# Designing an antibody Fv against UPF0102 protein HY926_12545

The target was the UPF0102 protein HY926_12545 from an Elusimicrobiota bacterium, possibly just one domain of it. The site centred on a helix, flanked by strands and their adjoining loops. All structures and binding effects described here came from computation rather than measurement.

Target sequence: MSREAGAGRKEFRPPGTGGTSNAAGERAEREAEAFLRGRGMRILARNFRSRCGEIDLVAQDGETVVFVEVRSRSSDAFGSAQETVTAAKRRRIIRTALVYAQSRGLDAPLRFDVVAISPRGLEHIPGAFDGTGAAS

Starting Fv: VH: EVQLVESGGGLVQPGGSLRLSCAASGFTLSNSIMHWVRQAPGKGLEWVASIWPRFGVTSYADSVKGRFTISADTSKNTAYLQMNSLRAEDTAVYYCARMVFRGIENFVVKVYWGQGTLVTVSS VL: DIQMTQSPSSLSASVGDRVTITCRASQSEHTYLAWYQQKPGKAPKLLIYSTTNLQSGVPSRFSGSRSGTDFTLTISSLQPEDFATYYCQQSDLDDQVYTFGQGTKVEIK

In silico complex, binder last:
């Protein structure tokens, strides 16, 4: 008699990323999450997956649902974190965000952010891309 | 109040083309996922195509891929279905539909339908 | 595309009867099933979304359930206004594919 909770919503309970090969990425995601919470955002999901791709973090910033790509760099020699998110990666993130929005019934403003973590620290880039160009 | 009004149906010969329009009011089209669903006379419902205009994401039923194109003009708050290489089996009433979800806490799903427009493909 | 089988194709029942309609559908992680009612000359009306959730304004005699790949719409006590055709509809969000069942026509005796 307790089936209603499972049928009416989908929520990832993100596992830790698998294996030791993802340990640095997992630490970066925890750091990004702590940063976003410190900015007053509520974390809605971690490592939301679809056949189209994966979203590292989903957060709520007021009325806006924010899809966050977490990037970790060993060097400051890279340009902005926005420059390192390829068109193909952006397409996968946008398609996965669509799956998330439909599965959660979202009718809210959406935003795509990047959190870049490097030896110089953490950079948060709100609205790093606008979501256009997801056509495959 | 949300309204969807289809237009552009009519009689066309096999191999011909038509463009259907779905004029939307009461909401901003760019923030919606829009669908075309058809129903042949005396038959069931068949999904045809979908568009999420904000992201440029489209999808099509196998029966229409390569022949039909869904699009949107947000300045006119209107979705379109361009139908090419029409066949007798494309004869149907065509509906546009909008699915709307409300917030996580007050999860409510609403589906809005137009009145439909008849397309007849016949020699 | 997703294979779906809806049964029966039609049924006749008396007012007050319990009616069940079954839809067999494929399952994957991001698939969802809904039930629609359609009366002659009208657009479809959403009854149930996400397998079990009753849409606002829909009478409580309607319910949805699932056992494995079998999804069921139940009308606990059929009323005269329930004469209609019923469709299940599966959404595959990964592939963005939507599939309707063949429909079940319910006739009131």
């Amino acid at each position: 008699m307790s089936r209603e909770a499972g049928a009416g919503r989908k929520e990832f309970r993100p596992p830790g990323t698998g294996g030791t090969s993802n340990a640095a990425g997992e630490r970066a995601e925890r750091e990004a999450e702590a940063f976003l919470r410190g900015r007053g955002m509520r974390i809605l999901a971690r490592n939301f997956r679809s056949r189209c791709g994966e979203i590292d973090l989903v957060a709520q910033d007021g009325e806006t649902v924010v899809f966050v790509e977490v990037r970790s760099r060993s060097s400051d020699a890279f340009g902005s974190a926005q420059e390192t998110v390829t068109a193909a990666k952006r397409r996968r993130i946008i398609r996965t965000a669509l799956v998330y929005a439909q599965s959660r019934g979202l009718d809210a403003p959406l935003r795509f952010d990047v959190v870049a973590i490097s030896p110089r620290g953490l950079e948060h880039i709100p609205g790093a891309f606008d979501g256009t160009g997801a056509a495959s | 109040e949300v309204q969807l009004v289809e237009s552009g149906g009519g009689l066309v010969q096999p191999g011909g083309s038509l463009r259907l329009s779905c004029a939307a009011s009461g909401f901003t089209l760019s923030n919606s996922i829009m669908h075309w669903v058809r129903q042949a006379p005396g038959k069931g419902l068949e999904w045809v195509a979908s568009i999420w205009p904000r992201f440029g994401v489209t999808s099509y039923a196998d029966s229409v891929k390569g022949r039909f194109t869904i699009s949107a003009d947000t300045s006119k708050n209107t979705a379109y279905l361009q139908m090419n290489s029409l066949r007798a089996e494309d004869t149907a009433v065509y509906y546009c539909a909008r699915m709307v979800f409300r917030g996580i806490e007050n999860f409510v799903v609403k589906v809005y339908w137009g009145q439909g427009t008849l397309v007849t493909v016949s020699s | 595309d997703i294979q779906m089988t809806q049964s029966p194709s039609s049924l006749s029942a008396s007012v007050g009867d319990r009616v069940t309609i079954t839809c067999r559908a494929s399952q994957s992680e991001h698939t969802y099933l809904a039930w629609y009612q359609q009366k002659p000359g009208k657009a479809p009306k959403l009854l149930i979304y996400s397998t079990t959730n009753l849409q606002s304004g829909v009478p409580s005699r309607f319910s949805g359930s699932r056992s494995g790949t079998d999804f069921t719409l139940t009308i606990s006590s059929l009323q005269p206004e329930d004469f209609a055709t019923y469709y299940c509809q599966q959404s595959d969000l990964d592939d963005q594919v939507y599939t309707f069942g063949q429909g079940t026509k319910v006739e009131i005796k």

H: and L: mark the binder's heavy and light chains, and unprefixed residues belong to the target. Numbering is sequential along each chain. Each trial was built on the running best, initially the starting Fv, and compared with it.

## CDR-L3 and the central helix

Trial 1 made L:L93S, replacing a leucine that lay against V99, Q102 and S103 on the helix. Taken on its own, the mutation appeared to disfavor predicted binding strongly. No reliable pose emerged, perhaps because a small, polar serine could not cover the surface around V99.

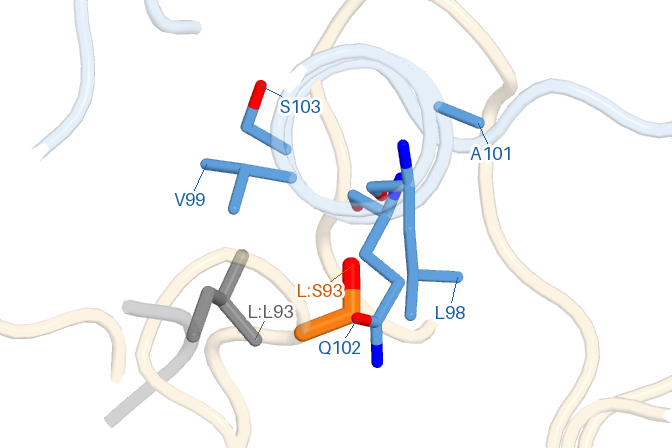
L:L93S overlaid on the earlier pose near V99, Q102 and S103, with the old side chain gray, the new one orange and target residues blue. Only one of the repeated predictions is pictured each time, with dashes for its possible hydrogen bonds; the text counts only contacts that most of the models share.

Trial 2 made L:Y98V, at a tyrosine that hydrogen-bonded to Q102. This was likely a major setback for predicted binding. The complex could not be modelled with confidence. Valine lacks both the ring and the hydroxyl, and this trial could not tell those losses apart.

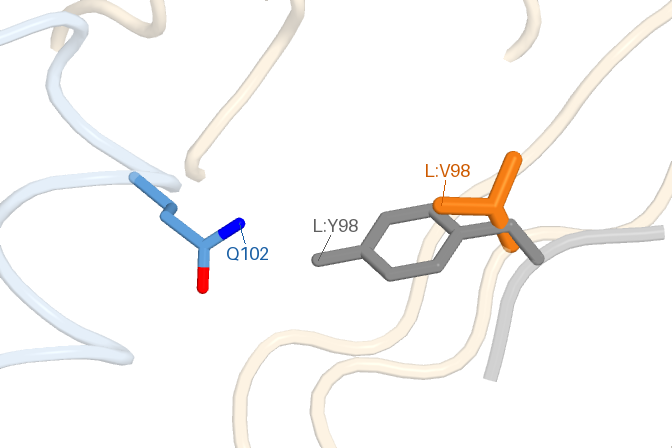
L:Y98V overlaid on the earlier pose beside Q102.

Trial 3 returned to the leucine on V99, Q102 and S103 with L:L93T. This binder was predicted to be a far weaker hit than the running best. Its placement was again uncertain. Threonine has one more methyl than serine, but was probably still too short or too polar.

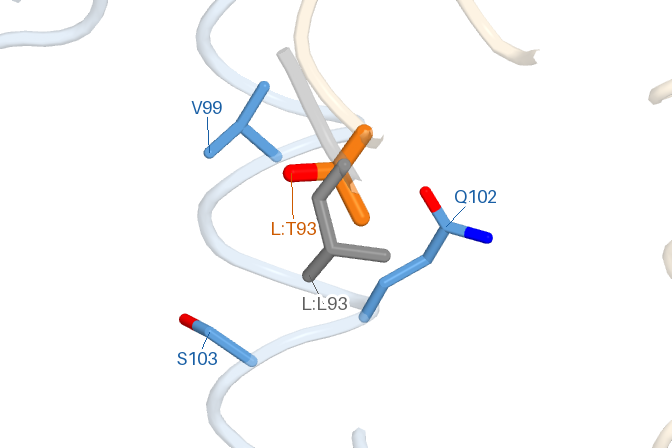
L:L93T with V99, Q102 and S103.

## Around the helix and its flanking strands

Trial 4 made H:F107Y in CDR-H3, where the phenylalanine only grazed G105. The tyrosine form was predicted to grip the target about as tightly. It rested against R104, but this contact at the end of the helix apparently added little, and the mutation was not kept.

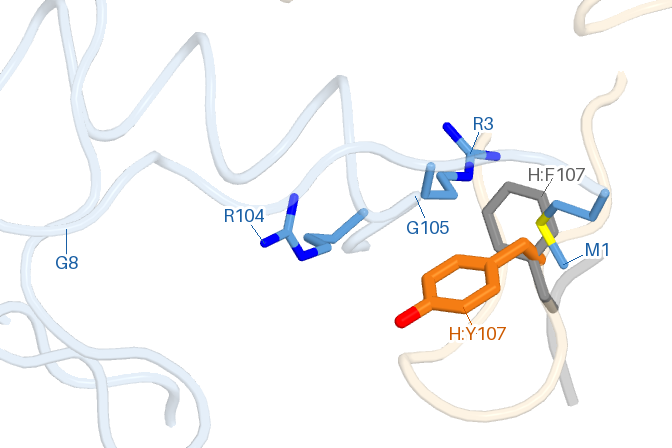
H:F107Y with R104 and G105, alongside M1, R3 and G8.

Trial 5 made H:W52I in CDR-H2, replacing a tryptophan that covered L98 and L110. The mutation was expected to weaken the complex greatly. No dependable pose was found. Isoleucine is also hydrophobic, so the broad indole ring was probably needed to span the two leucines, one on the helix and one on a strand.

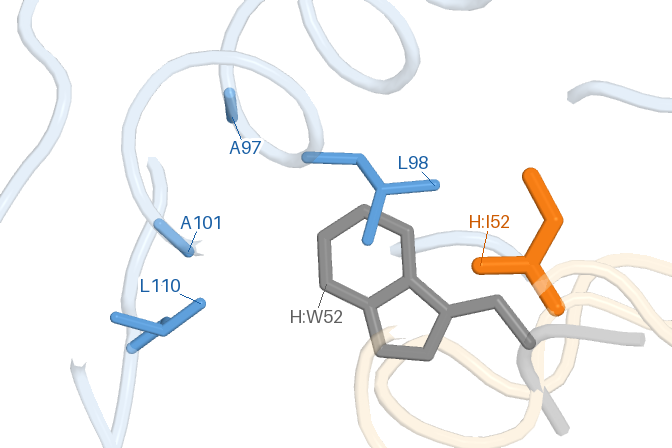
H:W52I with A97, L98, A101 and L110.

Trial 6 made L:H30F in CDR-L1. The histidine sat against F48, S50 and V99 and hydrogen-bonded to the R49 backbone. With phenylalanine in place, predicted binding fell sharply, and the pose became uncertain. A ring with no polar atom may have left that backbone group without a partner.

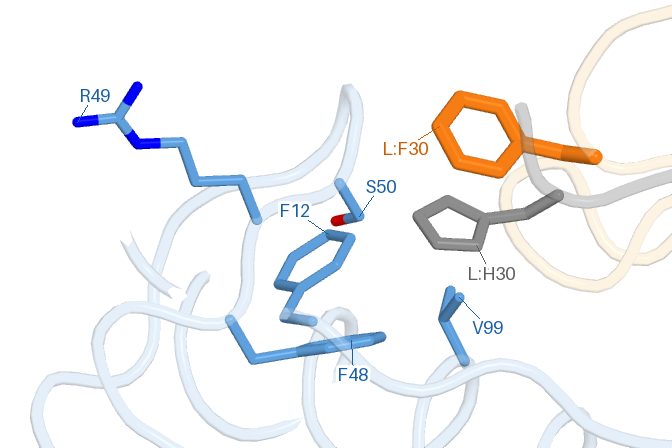
L:H30F overlaid on the earlier pose near F48, R49, S50 and V99.

Trial 7 made L:L93V, again at the leucine facing V99, Q102 and S103. By itself, it appeared to disfavor modelled binding heavily. It too lacked a trustworthy pose. Since nonpolar valine fared like serine and threonine, the shared problem was probably reach: all three are shorter than leucine.

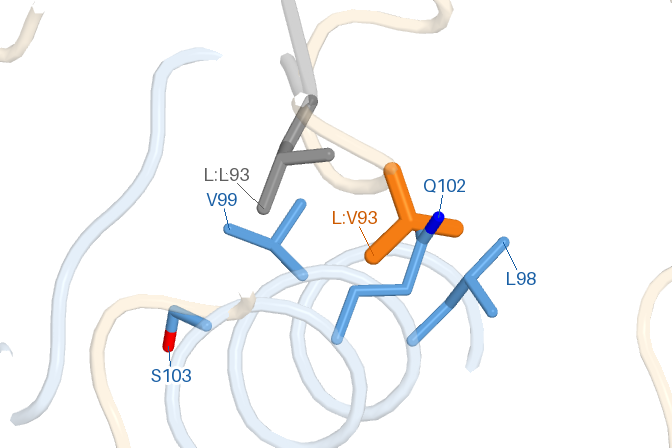
L:L93V overlaid on the earlier pose near L98, V99, Q102 and S103.

Trial 8 made L:Y98H, revisiting the tyrosine bonded to Q102. For predicted binding this was likely a wash, and it was not kept. The histidine made no persistent target contact. Elsewhere, H:E105 gained a salt bridge to R42 and H:R54 stopped packing against L110. Set beside the valine result, this suggested that a ring at L:98 mattered more than the hydrogen bond, perhaps by supporting neighbouring binder residues.

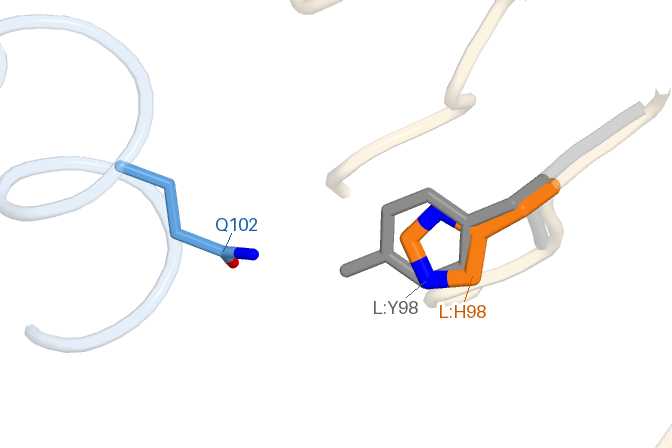
L:Y98H beside Q102.

Trial 9 combined H:F55M/L:L93R. The phenylalanine nestled among I94, L110, F112 and G131 and shared a backbone hydrogen bond with A134, while the leucine touched V99, Q102 and S103. The double mutant was predicted to be a much weaker hit than the running best. It had no credible pose. Losing a ring from a hydrophobic patch or bringing a charge next to V99 could each have hurt, and their effects could not be separated.

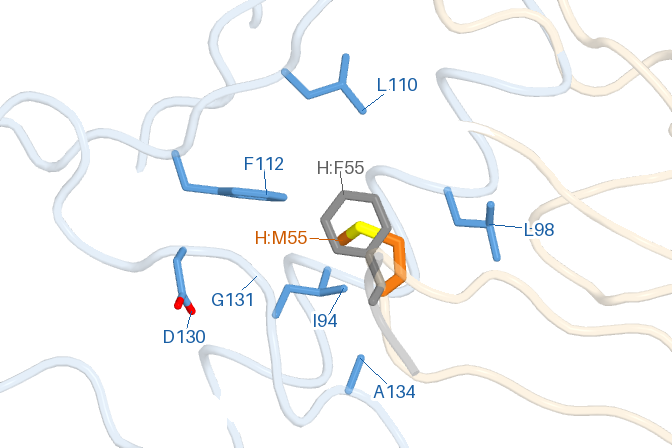
H:F55M overlaid on the earlier pose near I94, L98, L110, F112, G131 and A134.

## The R51 loop and the end of the helix

Trial 10 made L:D95P, at an aspartate that formed a salt bridge with R51. The proline form was predicted to grip the target far less tightly. Its pose could not be settled. Proline removed the negative charge and may also have distorted CDR-L3.

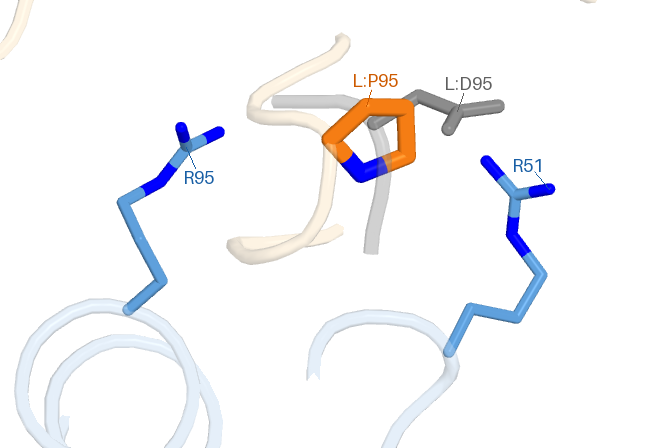
L:D95P overlaid on the earlier pose near R51 and R95.

Trial 11 combined H:G103E/L:D94E. The glycine only brushed G105, while the aspartate lay against R51 and hydrogen-bonded to its backbone. The pair was expected to strengthen the complex, and it became the running best.

L:E94 kept the R51 contacts and also reached S50, plausibly through its extra methylene, whereas H:E103 had no lasting target contact. Elsewhere, H:N31 met A108 and H:R98 formed a salt bridge with D107, while H:R54 lost its packing on L110. Neither mutation was tested alone, so neither could take the credit.

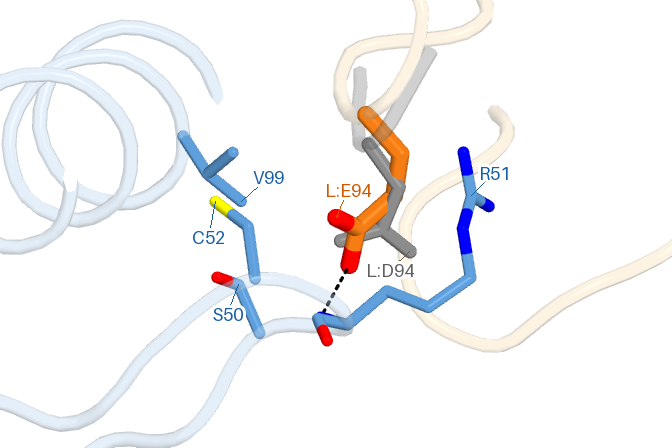
L:D94E with S50, R51, C52 and V99.

## The L110 strand and the loop before it

Trial 12 made H:R54Q in CDR-H2, where the arginine now only hydrogen-bonded to the L110 backbone. With glutamine in place, predicted binding rose, and the mutation was carried forward. Glutamine kept the hydrogen bond and restored packing against L110. H:N31 also reached P109 and H:W52 reached Q102, though L:Q96 left L98. A shorter, neutral side chain probably fitted this strand edge better while still satisfying its backbone.

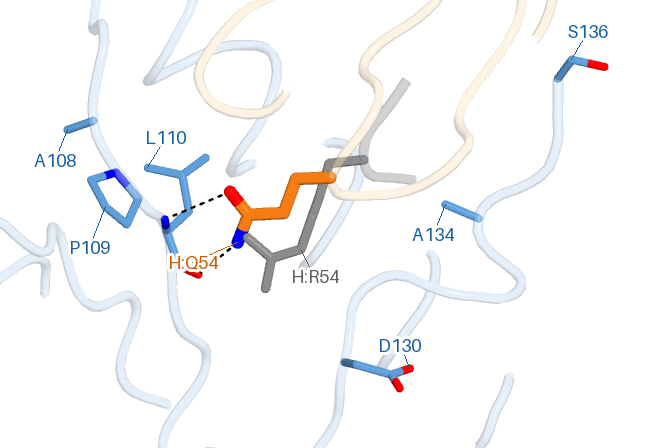
H:R54Q with A108, P109 and L110.

Trial 13 made H:F101L in CDR-H3, at a ring that by then only skimmed R104 and G105. Taken alone, it appeared neutral for predicted binding and was not kept. The pose shifted, and the leucine settled against both residues, with a backbone-to-backbone hydrogen bond to G105. L:L93 lost contact with V99, which may have cancelled the gain.

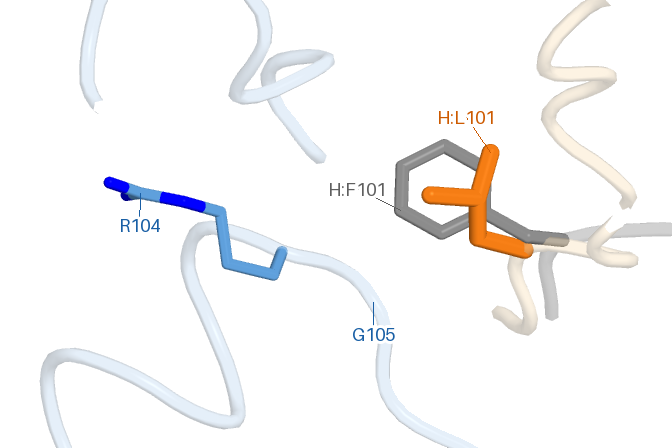
H:F101L near R104 and G105, with the old binder overlaid on the new pose.

Trial 14 made H:F55N, at the phenylalanine now touching L98, L110, F112 and G131. This was likely a setback for predicted binding. Asparagine touched only I94. H:I33 and L:Q96 picked up L98, and L:D92 paired with R51, but H:W52 lost Q102 and L:Y32 lost S103. A small amide probably left the hydrophobic patch poorly covered.

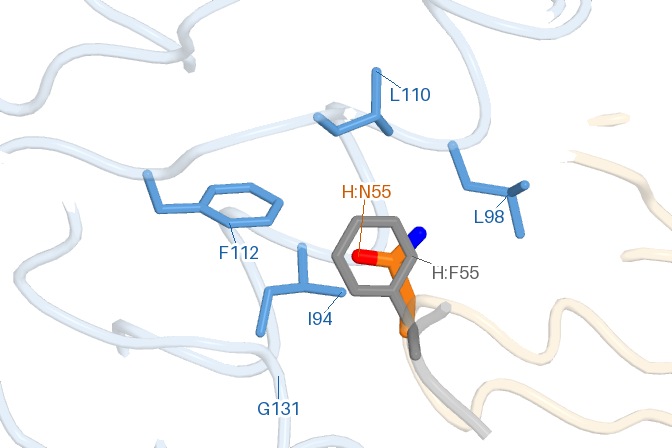
H:F55N with I94, L98, L110, F112 and G131.

Trial 15 made H:F55Y, at the same ring against L98, L110, F112 and G131. This binder was predicted to be a weaker hit than the running best. Tyrosine kept the last three of those contacts and hydrogen-bonded to the L110 backbone, but the pose shifted. H:W52 came off A101 and Q102, while H:I33 and L:Q96 gained L98. Accommodating the hydroxyl may have cost more than the new bond returned.

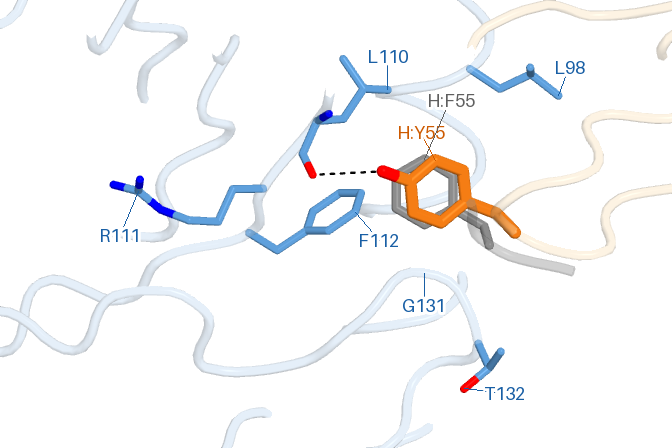
H:F55Y with L98, L110, F112 and G131.

## The segment from F48 to C52

Trial 16 made L:D95W, at the aspartate paired with R51. The tryptophan form was predicted to hold the target far less tightly. It made only glancing contact with R51 and R95. Like proline, it removed the salt bridge, which suggested that this basic spot called for a negative charge.

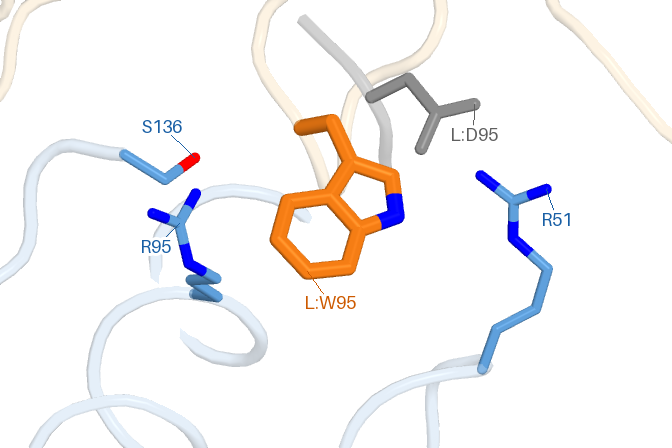
L:D95W with R51 and R95.

Trial 17 made L:H30Y, at the histidine that touched F48, S50 and V99 and bonded to the R49 backbone. The mutation was expected to strengthen the complex, and it was kept. Tyrosine preserved all those interactions and extended to S103. L:D92 also gained a salt bridge to R51, and L:E94 reached C52. Histidine and tyrosine can both hydrogen-bond from the side chain, which may explain why they fared better than phenylalanine, although phenylalanine was tested in an earlier background.

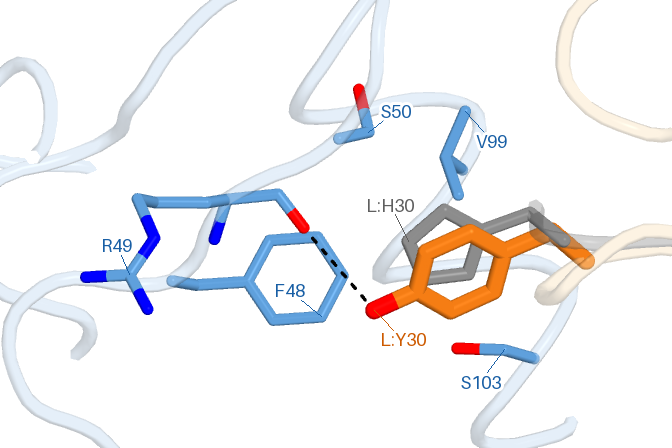
L:H30Y with F48, R49, S50, V99 and S103.

## The resulting design

The best design overall came from trial 17 and carried H:R54Q/H:G103E/L:H30Y/L:D94E. It was predicted to bind far better than the starting Fv, with a confidently modelled interface.

Final Fv: VH: EVQLVESGGGLVQPGGSLRLSCAASGFTLSNSIMHWVRQAPGKGLEWVASIWPQFGVTSYADSVKGRFTISADTSKNTAYLQMNSLRAEDTAVYYCARMVFREIENFVVKVYWGQGTLVTVSS VL: DIQMTQSPSSLSASVGDRVTITCRASQSEYTYLAWYQQKPGKAPKLLIYSTTNLQSGVPSRFSGSRSGTDFTLTISSLQPEDFATYYCQQSDLEDQVYTFGQGTKVEIK

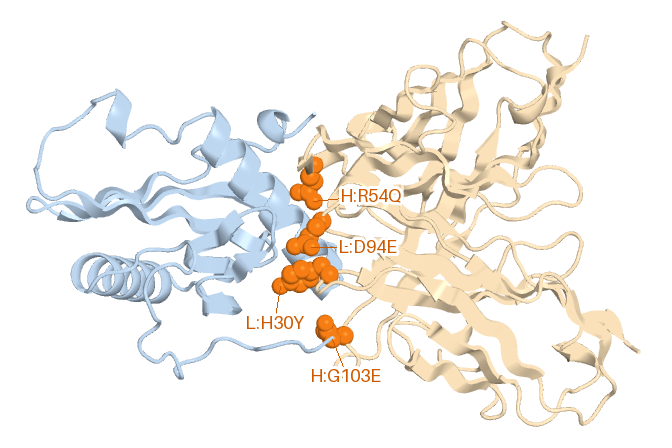
The whole final complex, with the target pale blue, the binder pale orange and side chains that differ from the start as orange spheres.

## What this target wants

The predictions favored generous hydrophobic coverage of the helix and neighbouring strand: tryptophan at H:52 over L98, phenylalanine at H:55 among I94, L110 and F112, and leucine at L:93 against V99. A ring at L:98 also seemed important, even without its bond to Q102.

At the strand edges, they favored side chains that both packed and hydrogen-bonded to the backbone, namely glutamine at H:54 for L110 and tyrosine at L:30 for R49.

Charges were paired in the final model. R51 met L:D92, L:E94 and L:D95, while D107 met H:R98 and H:K110. Of these, only L:D95 was tested by removing its charge.

The predictions argued against shortening L:L93, replacing the rings at H:52 or L:98 with branched aliphatic side chains, adding polar groups at H:55, placing phenylalanine at L:30, and giving up the acid at L:95. Extra CDR-H3 contact with R104 and G105 brought no clear predicted gain.